# Fitting a minibinder to the strands of ribosomal protein L19

How can a binder cover exposed nonpolar side chains while accommodating the charges around them? This site on the bacterial 50S ribosomal protein L19 poses that problem, with valines and a phenylalanine lying among lysines and arginines on its strands.

Target sequence: MLKTIDFVAGDTVRVSQKIKDGDKTRIQVFEGVVLQIRGRGENKMFTVRKTVGDVAVERIWPVNSPSIEDVKLKEKPKKTPRRARLFHLRNTN

Starting minibinder, 80 residues: GDEDDEGGEEEDEASILQLYRAIRRRILRMRRRGALRASFRRLYNALRHYVNHSRLSPMIRRLFNSNLRMLRRFIAMAPQ

Structure prediction before any mutation:
């Protein structure tokens, strides 16, 4: 369960989620780029995409999901947007 | 221990299996559509990099290796 969000769209994050395995909890990680953060307050949700080549899988979580252990920022995008080219980069990750 | 026995469970196997299936479907679609050699090579390089930098179970590694073999075959067959 996340208390706050310190990441934005474009960031590469590692989402650690709790998985029940009998009497114990295991942590599984999904790493990818945040595509969007939508909604307000308790309805806020974020989408993360993992890509290999041009093939992708996406996951969506509510910020308040009880299954989320932690979301760690791994990397900010290296390029600083300076012109109106940002919107066409959506298709590449 | 080192990373064989401790702290190594950092993978979402369900999502990785979905990724394997999506990649296989993409390869077959590219073959049907007559994709260029460079397109197959780009996917091959990306997948090989992913496999080399990921902790995969032996079964899943074999599945991705089968995708890599299919890509190598199609690279040899594809037009430039």
């Amino acid at each position: 369960m996340l208390k706050t969000i310190d990441f934005v769209a474009g960031d590469t994050v590692r989402v650690s989620q709790k998985i029940k395995d009998g009497d114990k909890t295991r942590i599984q990680v999904f790493e990818g780029v945040v595509l969007q953060i939508r909604g307000r307050g308790e309805n806020k949700m974020f989408t993360v995409r993992k890509t290999v080549g041009d093939v992708a899988v996406e996951r969506i979580w509510p910020v308040n999901s009880p299954s989320i252990e932690d979301v760690k920022l791994k990397e900010k995008p290296k390029k600083t947007p300076r012109r109106a080219r940002l919107f066409h980069l959506r298709n590449t990750n | 221990g080192d990373e064989d026995d401790e702290g190594g469970e950092e993978e979402d196997e369900a999502s990785i299996l979905q990724l394997y299936r999506a990649i296989r479907r993409r390869i077959l679609r590219m073959r049907r559509r007559g994709a260029l050699r460079a397109s197959f090579r780009r996917l091959y390089n990306a997948l090989r990099h992913y496999v080399n930098h990921s902790r995969l179970s032996p079964m899943i590694r074999r599945l991705f290796n089968s995708n890599l073999r299919m890509l190598r075959r199609f690279i040899a067959m594809a037009p430039q």

Each round makes one or more replacements in the parent sequence, the best binder so far. All structures and outcomes here are computed rather than measured.

## The helices and the valine patch

Round 1. What verdict describes the effect of Tyr50Ile on binding?

Prediction: Decline, and a large one. Binder Tyr50, in helix 2, rests against target Val52, but the isoleucine variant cannot be placed reliably on the target. Isoleucine is also hydrophobic, so reach or shape may matter more here than nonpolar character.

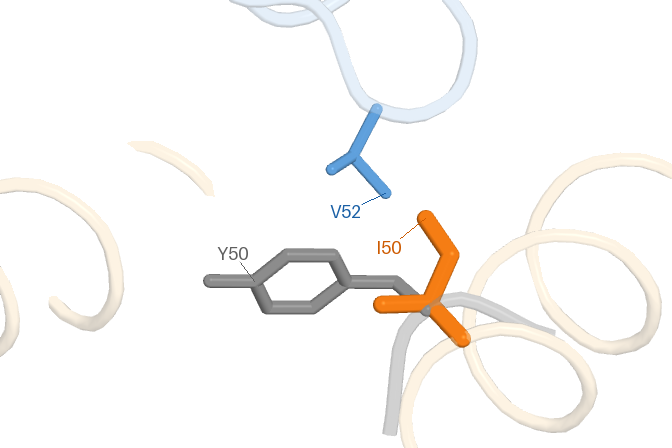
Tyr50Ile beside target Val52, with the old side chain gray, the new one orange and the target blue. Throughout, dashed lines are the polar contacts of just the one model drawn; the discussion ignores those that don't recur across predictions.

Round 2. Does a variant with Glu11Tyr and Leu19Val retain, exceed or fall short of the parent sequence's binding?

Prediction: It falls far short. In the parent sequence, loop residue Glu11 only grazes target Gln28 and Val29, while Leu19 in helix 1 meets target Val52 and Val57. No dependable complex emerges. The shorter valine may fail to reach that patch, though either replacement could be responsible.

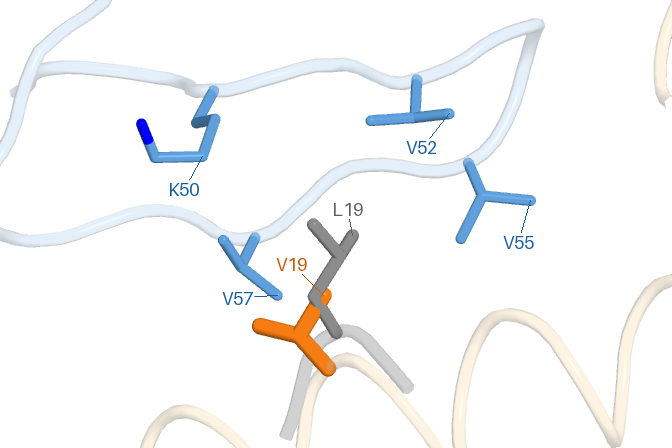
Leu19Val with target Lys50, Val52, Val55 and Val57.

Round 3. Do Glu9Arg, Ala46Lys and Tyr50Ala together improve on the parent sequence?

Prediction: No, they are a long step backward. Binder Glu9, in the loop, has no regular partner, but Ala46 and Tyr50 in helix 2 both touch target Val52. The variant's placement is uncertain. Adding a charge beside that valine while removing an aromatic ring plausibly spoils its cover.

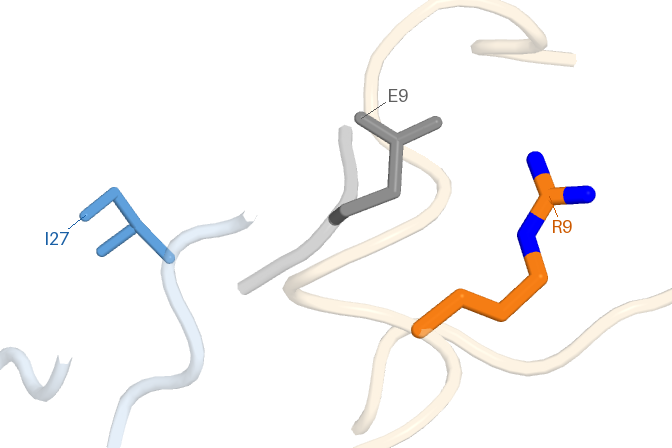
Glu9Arg near target Ile27.

Round 4. Would you expect Leu19Tyr to destabilise the complex?

Prediction: Yes, it is likely destabilised severely. Binder Leu19 fits against target Val52 and Val57, whereas tyrosine yields no convincing arrangement. Its larger, rigid ring may be too much for the available space.

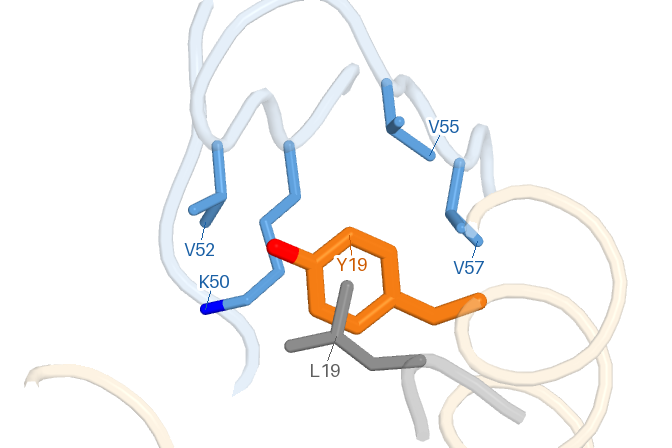
Leu19Tyr among target Lys50, Val52, Val55 and Val57.

Round 5. What follows from Ser15Glu with Leu19Glu?

Prediction: Decline, a steep one. Both lie in helix 1, where Ser15 touches target Phe30 and Leu19 covers the valines. The variant has no settled position, perhaps because burying carboxylates against nonpolar side chains costs them their water with little in return.

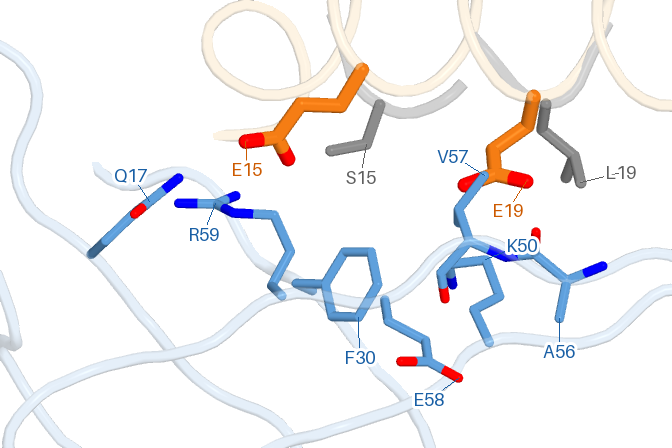
Ser15Glu and Leu19Glu with target residues including Phe30, Lys50, Val57 and Arg59.

## The loops and helix 2

Round 6. With Glu11Val, Asp12Ser and Leu43Val, does binding match, exceed or fall short of the parent sequence's?

Prediction: It falls well short. Binder Asp12, in the loop, hydrogen-bonds to target Gln17, pairs its backbone with target Val29 and forms a salt bridge with target Arg59. Binder Glu11 and helix 2 residue Leu43 make only glancing contacts. No reliable complex is modelled, and losing the aspartate's charge is a plausible cause, though it is not tested alone here.

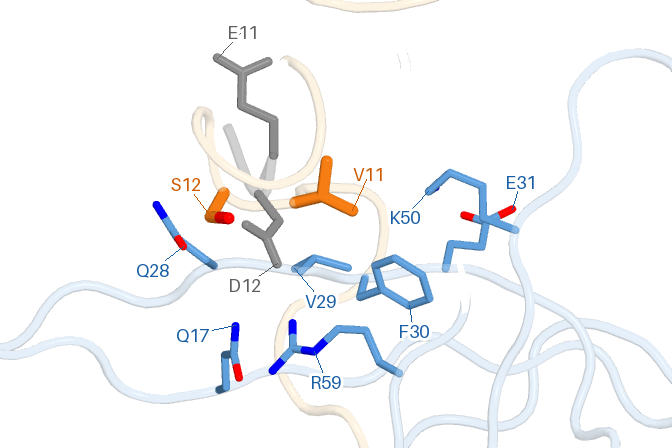
Asp12Ser and Glu11Val with target residues including Gln17, Val29, Phe30 and Arg59.

Round 7. Is Leu47Val with Ser57Tyr an improvement?

Prediction: No, it is a major setback. Binder Leu47 in helix 2 leans on target Val52, while loop residue Ser57 has no lasting contact. The variant lacks a trustworthy placement, so the contacts cannot tell us which replacement does the harm.

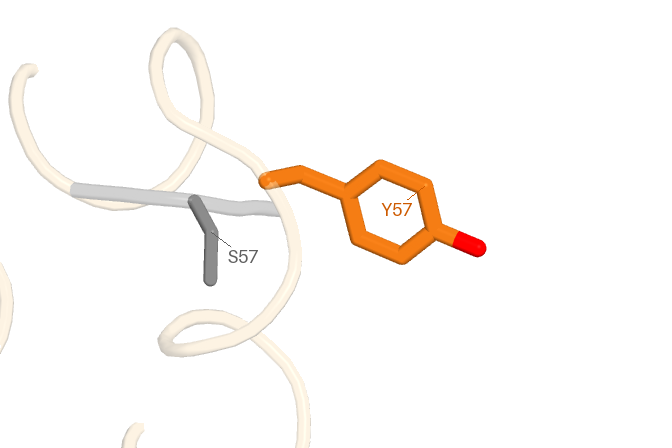
Ser57Tyr, with no target residue near enough to draw.

Round 8. Would you expect Glu10Tyr, Leu47Val and Tyr50Glu to destabilise the complex?

Prediction: No, it is likely stabilised, and all three enter the parent sequence. Binder Glu50 keeps the contact with target Val52 and adds a salt bridge to target Lys50. Glutamate seems suited to this boundary, offering methylene groups to the valine and a negative tip to the lysine.

In the binder's loop, Glu10 only brushes target Val29, whereas Tyr10 forms a backbone hydrogen bond with it. Binder Glu13 also gains a backbone hydrogen bond to target Gln28, while Val47 draws back from target Val52. No replacement earns the credit alone, but valine at position 47 is evidently tolerable in this company.

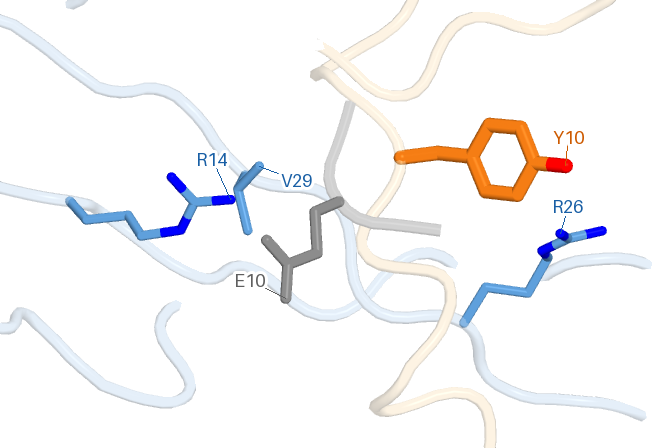
Glu10Tyr with the target's Arg14, Arg26 and Val29.

Round 9. Which word sums up Leu43Met with Glu50Arg?

Prediction: Decline. Binder Arg50 still touches target Val52 and hydrogen-bonds to the backbone of target Thr51, but the salt bridge to target Lys50 gives way to neighbouring positive charges. Binder Ser15 trades its hydrogen bond to target Arg59 for one to Lys50, and position 43 stays peripheral. Charge repulsion is the likeliest explanation, although the methionine may contribute.

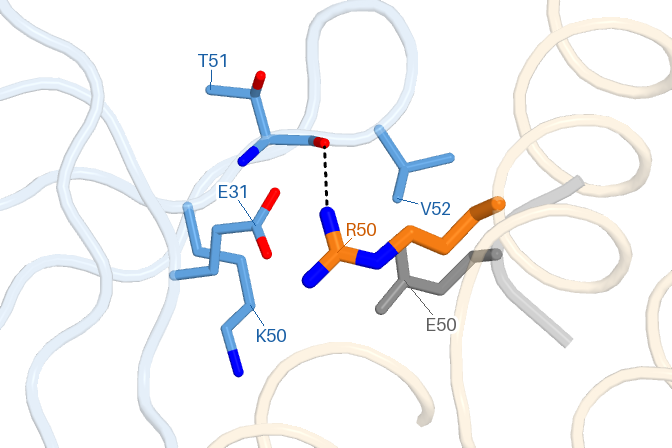
Glu50Arg with target Glu31, Lys50, Thr51 and Val52.

## Helix 1 and its neighbours

Round 10. Does Ile16Thr retain, exceed or fall short of the parent sequence's binding?

Prediction: It exceeds it, and Thr16 is carried forward. Binder Ile16 in helix 1 scarcely reaches target Lys50, and threonine has no consistent partner. Binder Ser15 loses its hydrogen bond to target Arg59, and Leu19 its contact with target Lys50. These changes do not explain the gain.

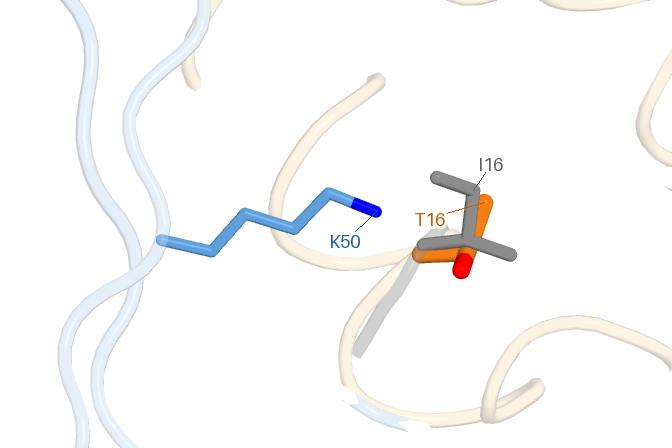
Ile16Thr near target Lys50.

Round 11. Is Asp2His with Glu9Leu an improvement?

Prediction: Yes, and both join the parent sequence. Binder position 2, in the loop, engages nothing steadily either way. Glu9, which by now forms a salt bridge with target Arg14 and touches target Val29, becomes a leucine lying across target Ile27 and Val29. Covering this nonpolar pair may be worth more than an exposed salt bridge.

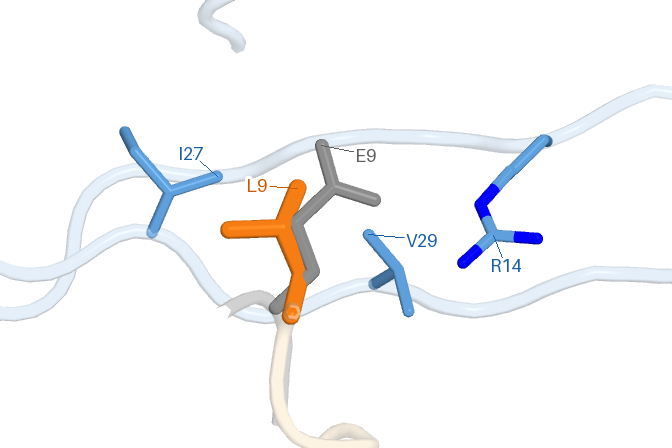
Glu9Leu with target Arg14, Ile27 and Val29.

Round 12. Would Arg26Val with Ala46Leu destabilise the complex?

Prediction: Yes, it is likely much less stable. Binder Arg26 in helix 1 pairs with the charge of target Asp54 and lies along target Val55, while Ala46 sits against target Val52. The variant finds no clear position. Valine cannot form the salt bridge and leucine may crowd the patch, but their effects are not separated.

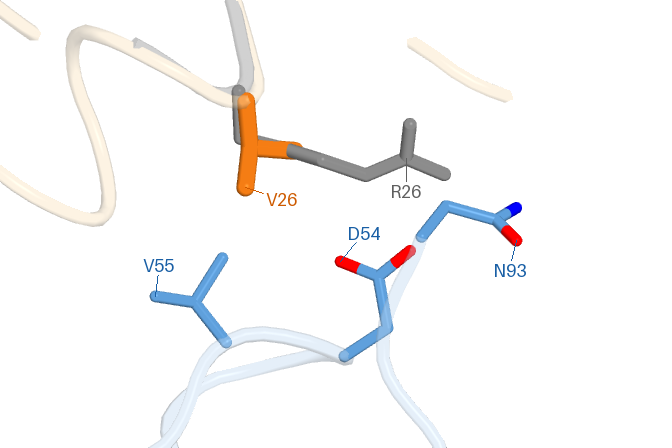
Arg26Val with target Asp54, Val55 and Asn93.

Round 13. What verdict describes Leu19Val on its own?

Prediction: Decline, by a wide margin. Binder Leu19 now spans target Val52, Val55 and Val57, and shortening it is enough to leave the complex undefined. Since the larger tyrosine also fares badly, this position appears to need leucine's particular size and shape.

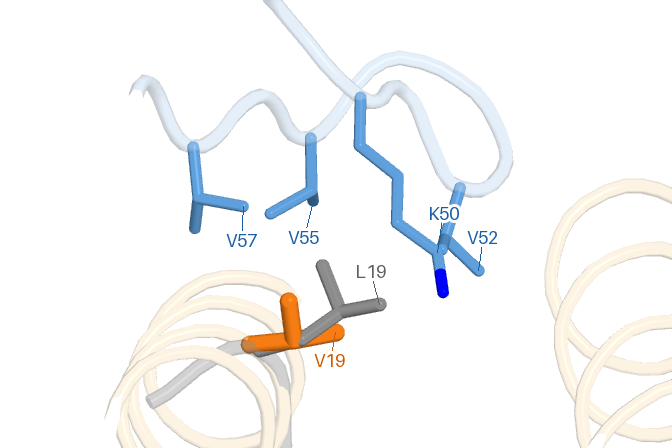
Leu19Val facing target Lys50, Val52, Val55 and Val57.

## The N-terminal loop along the strand

Round 14. Do Leu9Glu, Glu13Leu and Leu28Arg leave binding level with, above or below the parent sequence's?

Prediction: Far below. Binder Leu9 covers target Ile27 and Val29. In helix 1, Glu13 makes a backbone hydrogen bond to target Gln28, and Leu28 has no stable target contact. No credible arrangement results. Losing the cover from Leu9 may contribute, as may changes within the helix.

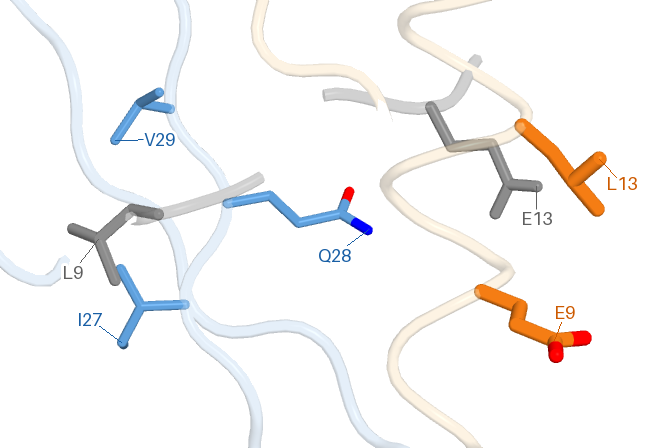
Leu9Glu and Glu13Leu with target Ile27, Gln28 and Val29.

Round 15. Is His2Asp an improvement?

Prediction: No, it is about on par, so the parent sequence keeps His2. Neither residue holds a contact with the target. This reversal suggests that Glu9Leu supplies the gain in round 11.

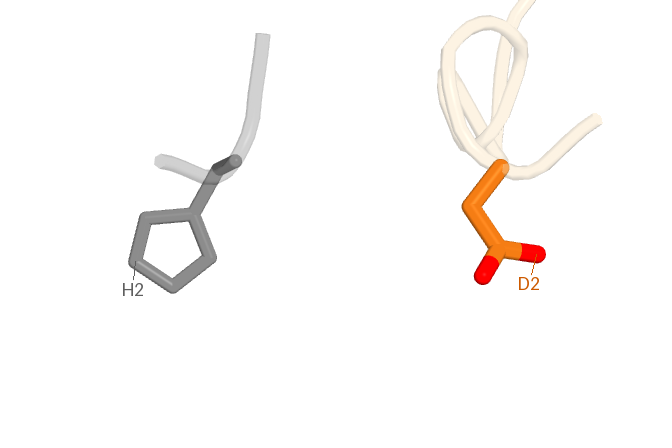
His2Asp, with no target residue close enough to show.

Round 16. Would you expect Asp12Leu to destabilise the complex?

Prediction: Yes, it is likely destabilised greatly. Binder Asp12's links to target Gln17, Val29, Phe30 and Arg59 give way to leucine resting against target Gln17, Ile19 and Gln28. The binder shifts: Leu9 leaves target Ile27 and Val29 for Lys20, and Tyr10 loses its backbone bond. The aspartate therefore seems to hold the loop in register.

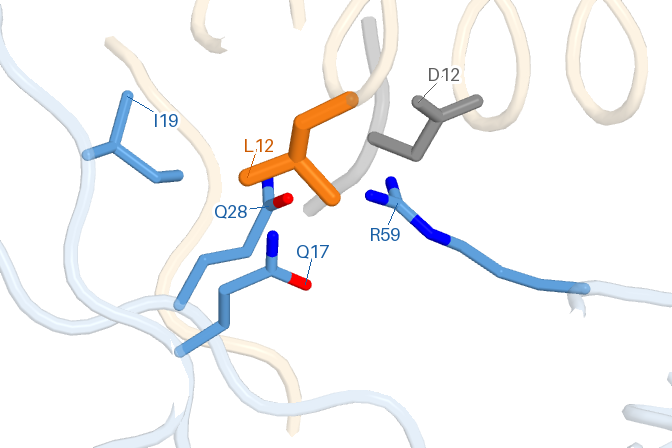
Asp12Leu with target Gln17, Ile19, Gln28 and Arg59.

## The whole interface

The best design comes from round 11 and is predicted to bind far better than the start. It carries Asp2His, Glu9Leu, Glu10Tyr, Ile16Thr, Leu47Val and Tyr50Glu.

Final sequence: GHEDDEGGLYEDEASTLQLYRAIRRRILRMRRRGALRASFRRLYNAVRHEVNHSRLSPMIRRLFNSNLRMLRRFIAMAPQ

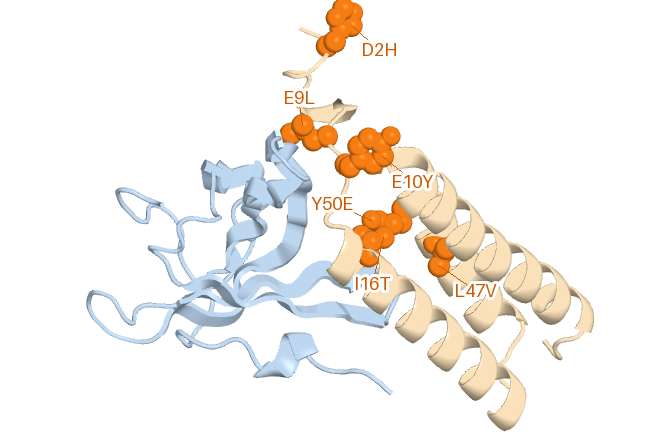
The final complex, with the target pale blue, the binder pale orange and side chains that differ from the start as orange spheres.

What does this target want? The predictions favor a close nonpolar fit over target Val52, Val55 and Val57, centred on binder Leu19 and supported by Ile23, Ala46 and Val47. Around that patch they favor complementary charges, with binder Arg26 facing target Asp54 and binder Glu50 facing target Lys50.

Along the strand, they favor binder Asp12 for its polar links to target Gln17 and Arg59, backbone pairing from positions 10 and 12 to target Val29, and a leucine at position 9. Threonine is preferred to isoleucine at binder position 16, for unclear reasons. The predictions argue against resizing Leu19, making Asp12 nonpolar or putting isoleucine at position 50. Less directly, because those replacements come in combinations, they discourage burying charges on the valines or setting a positive side chain against target Lys50.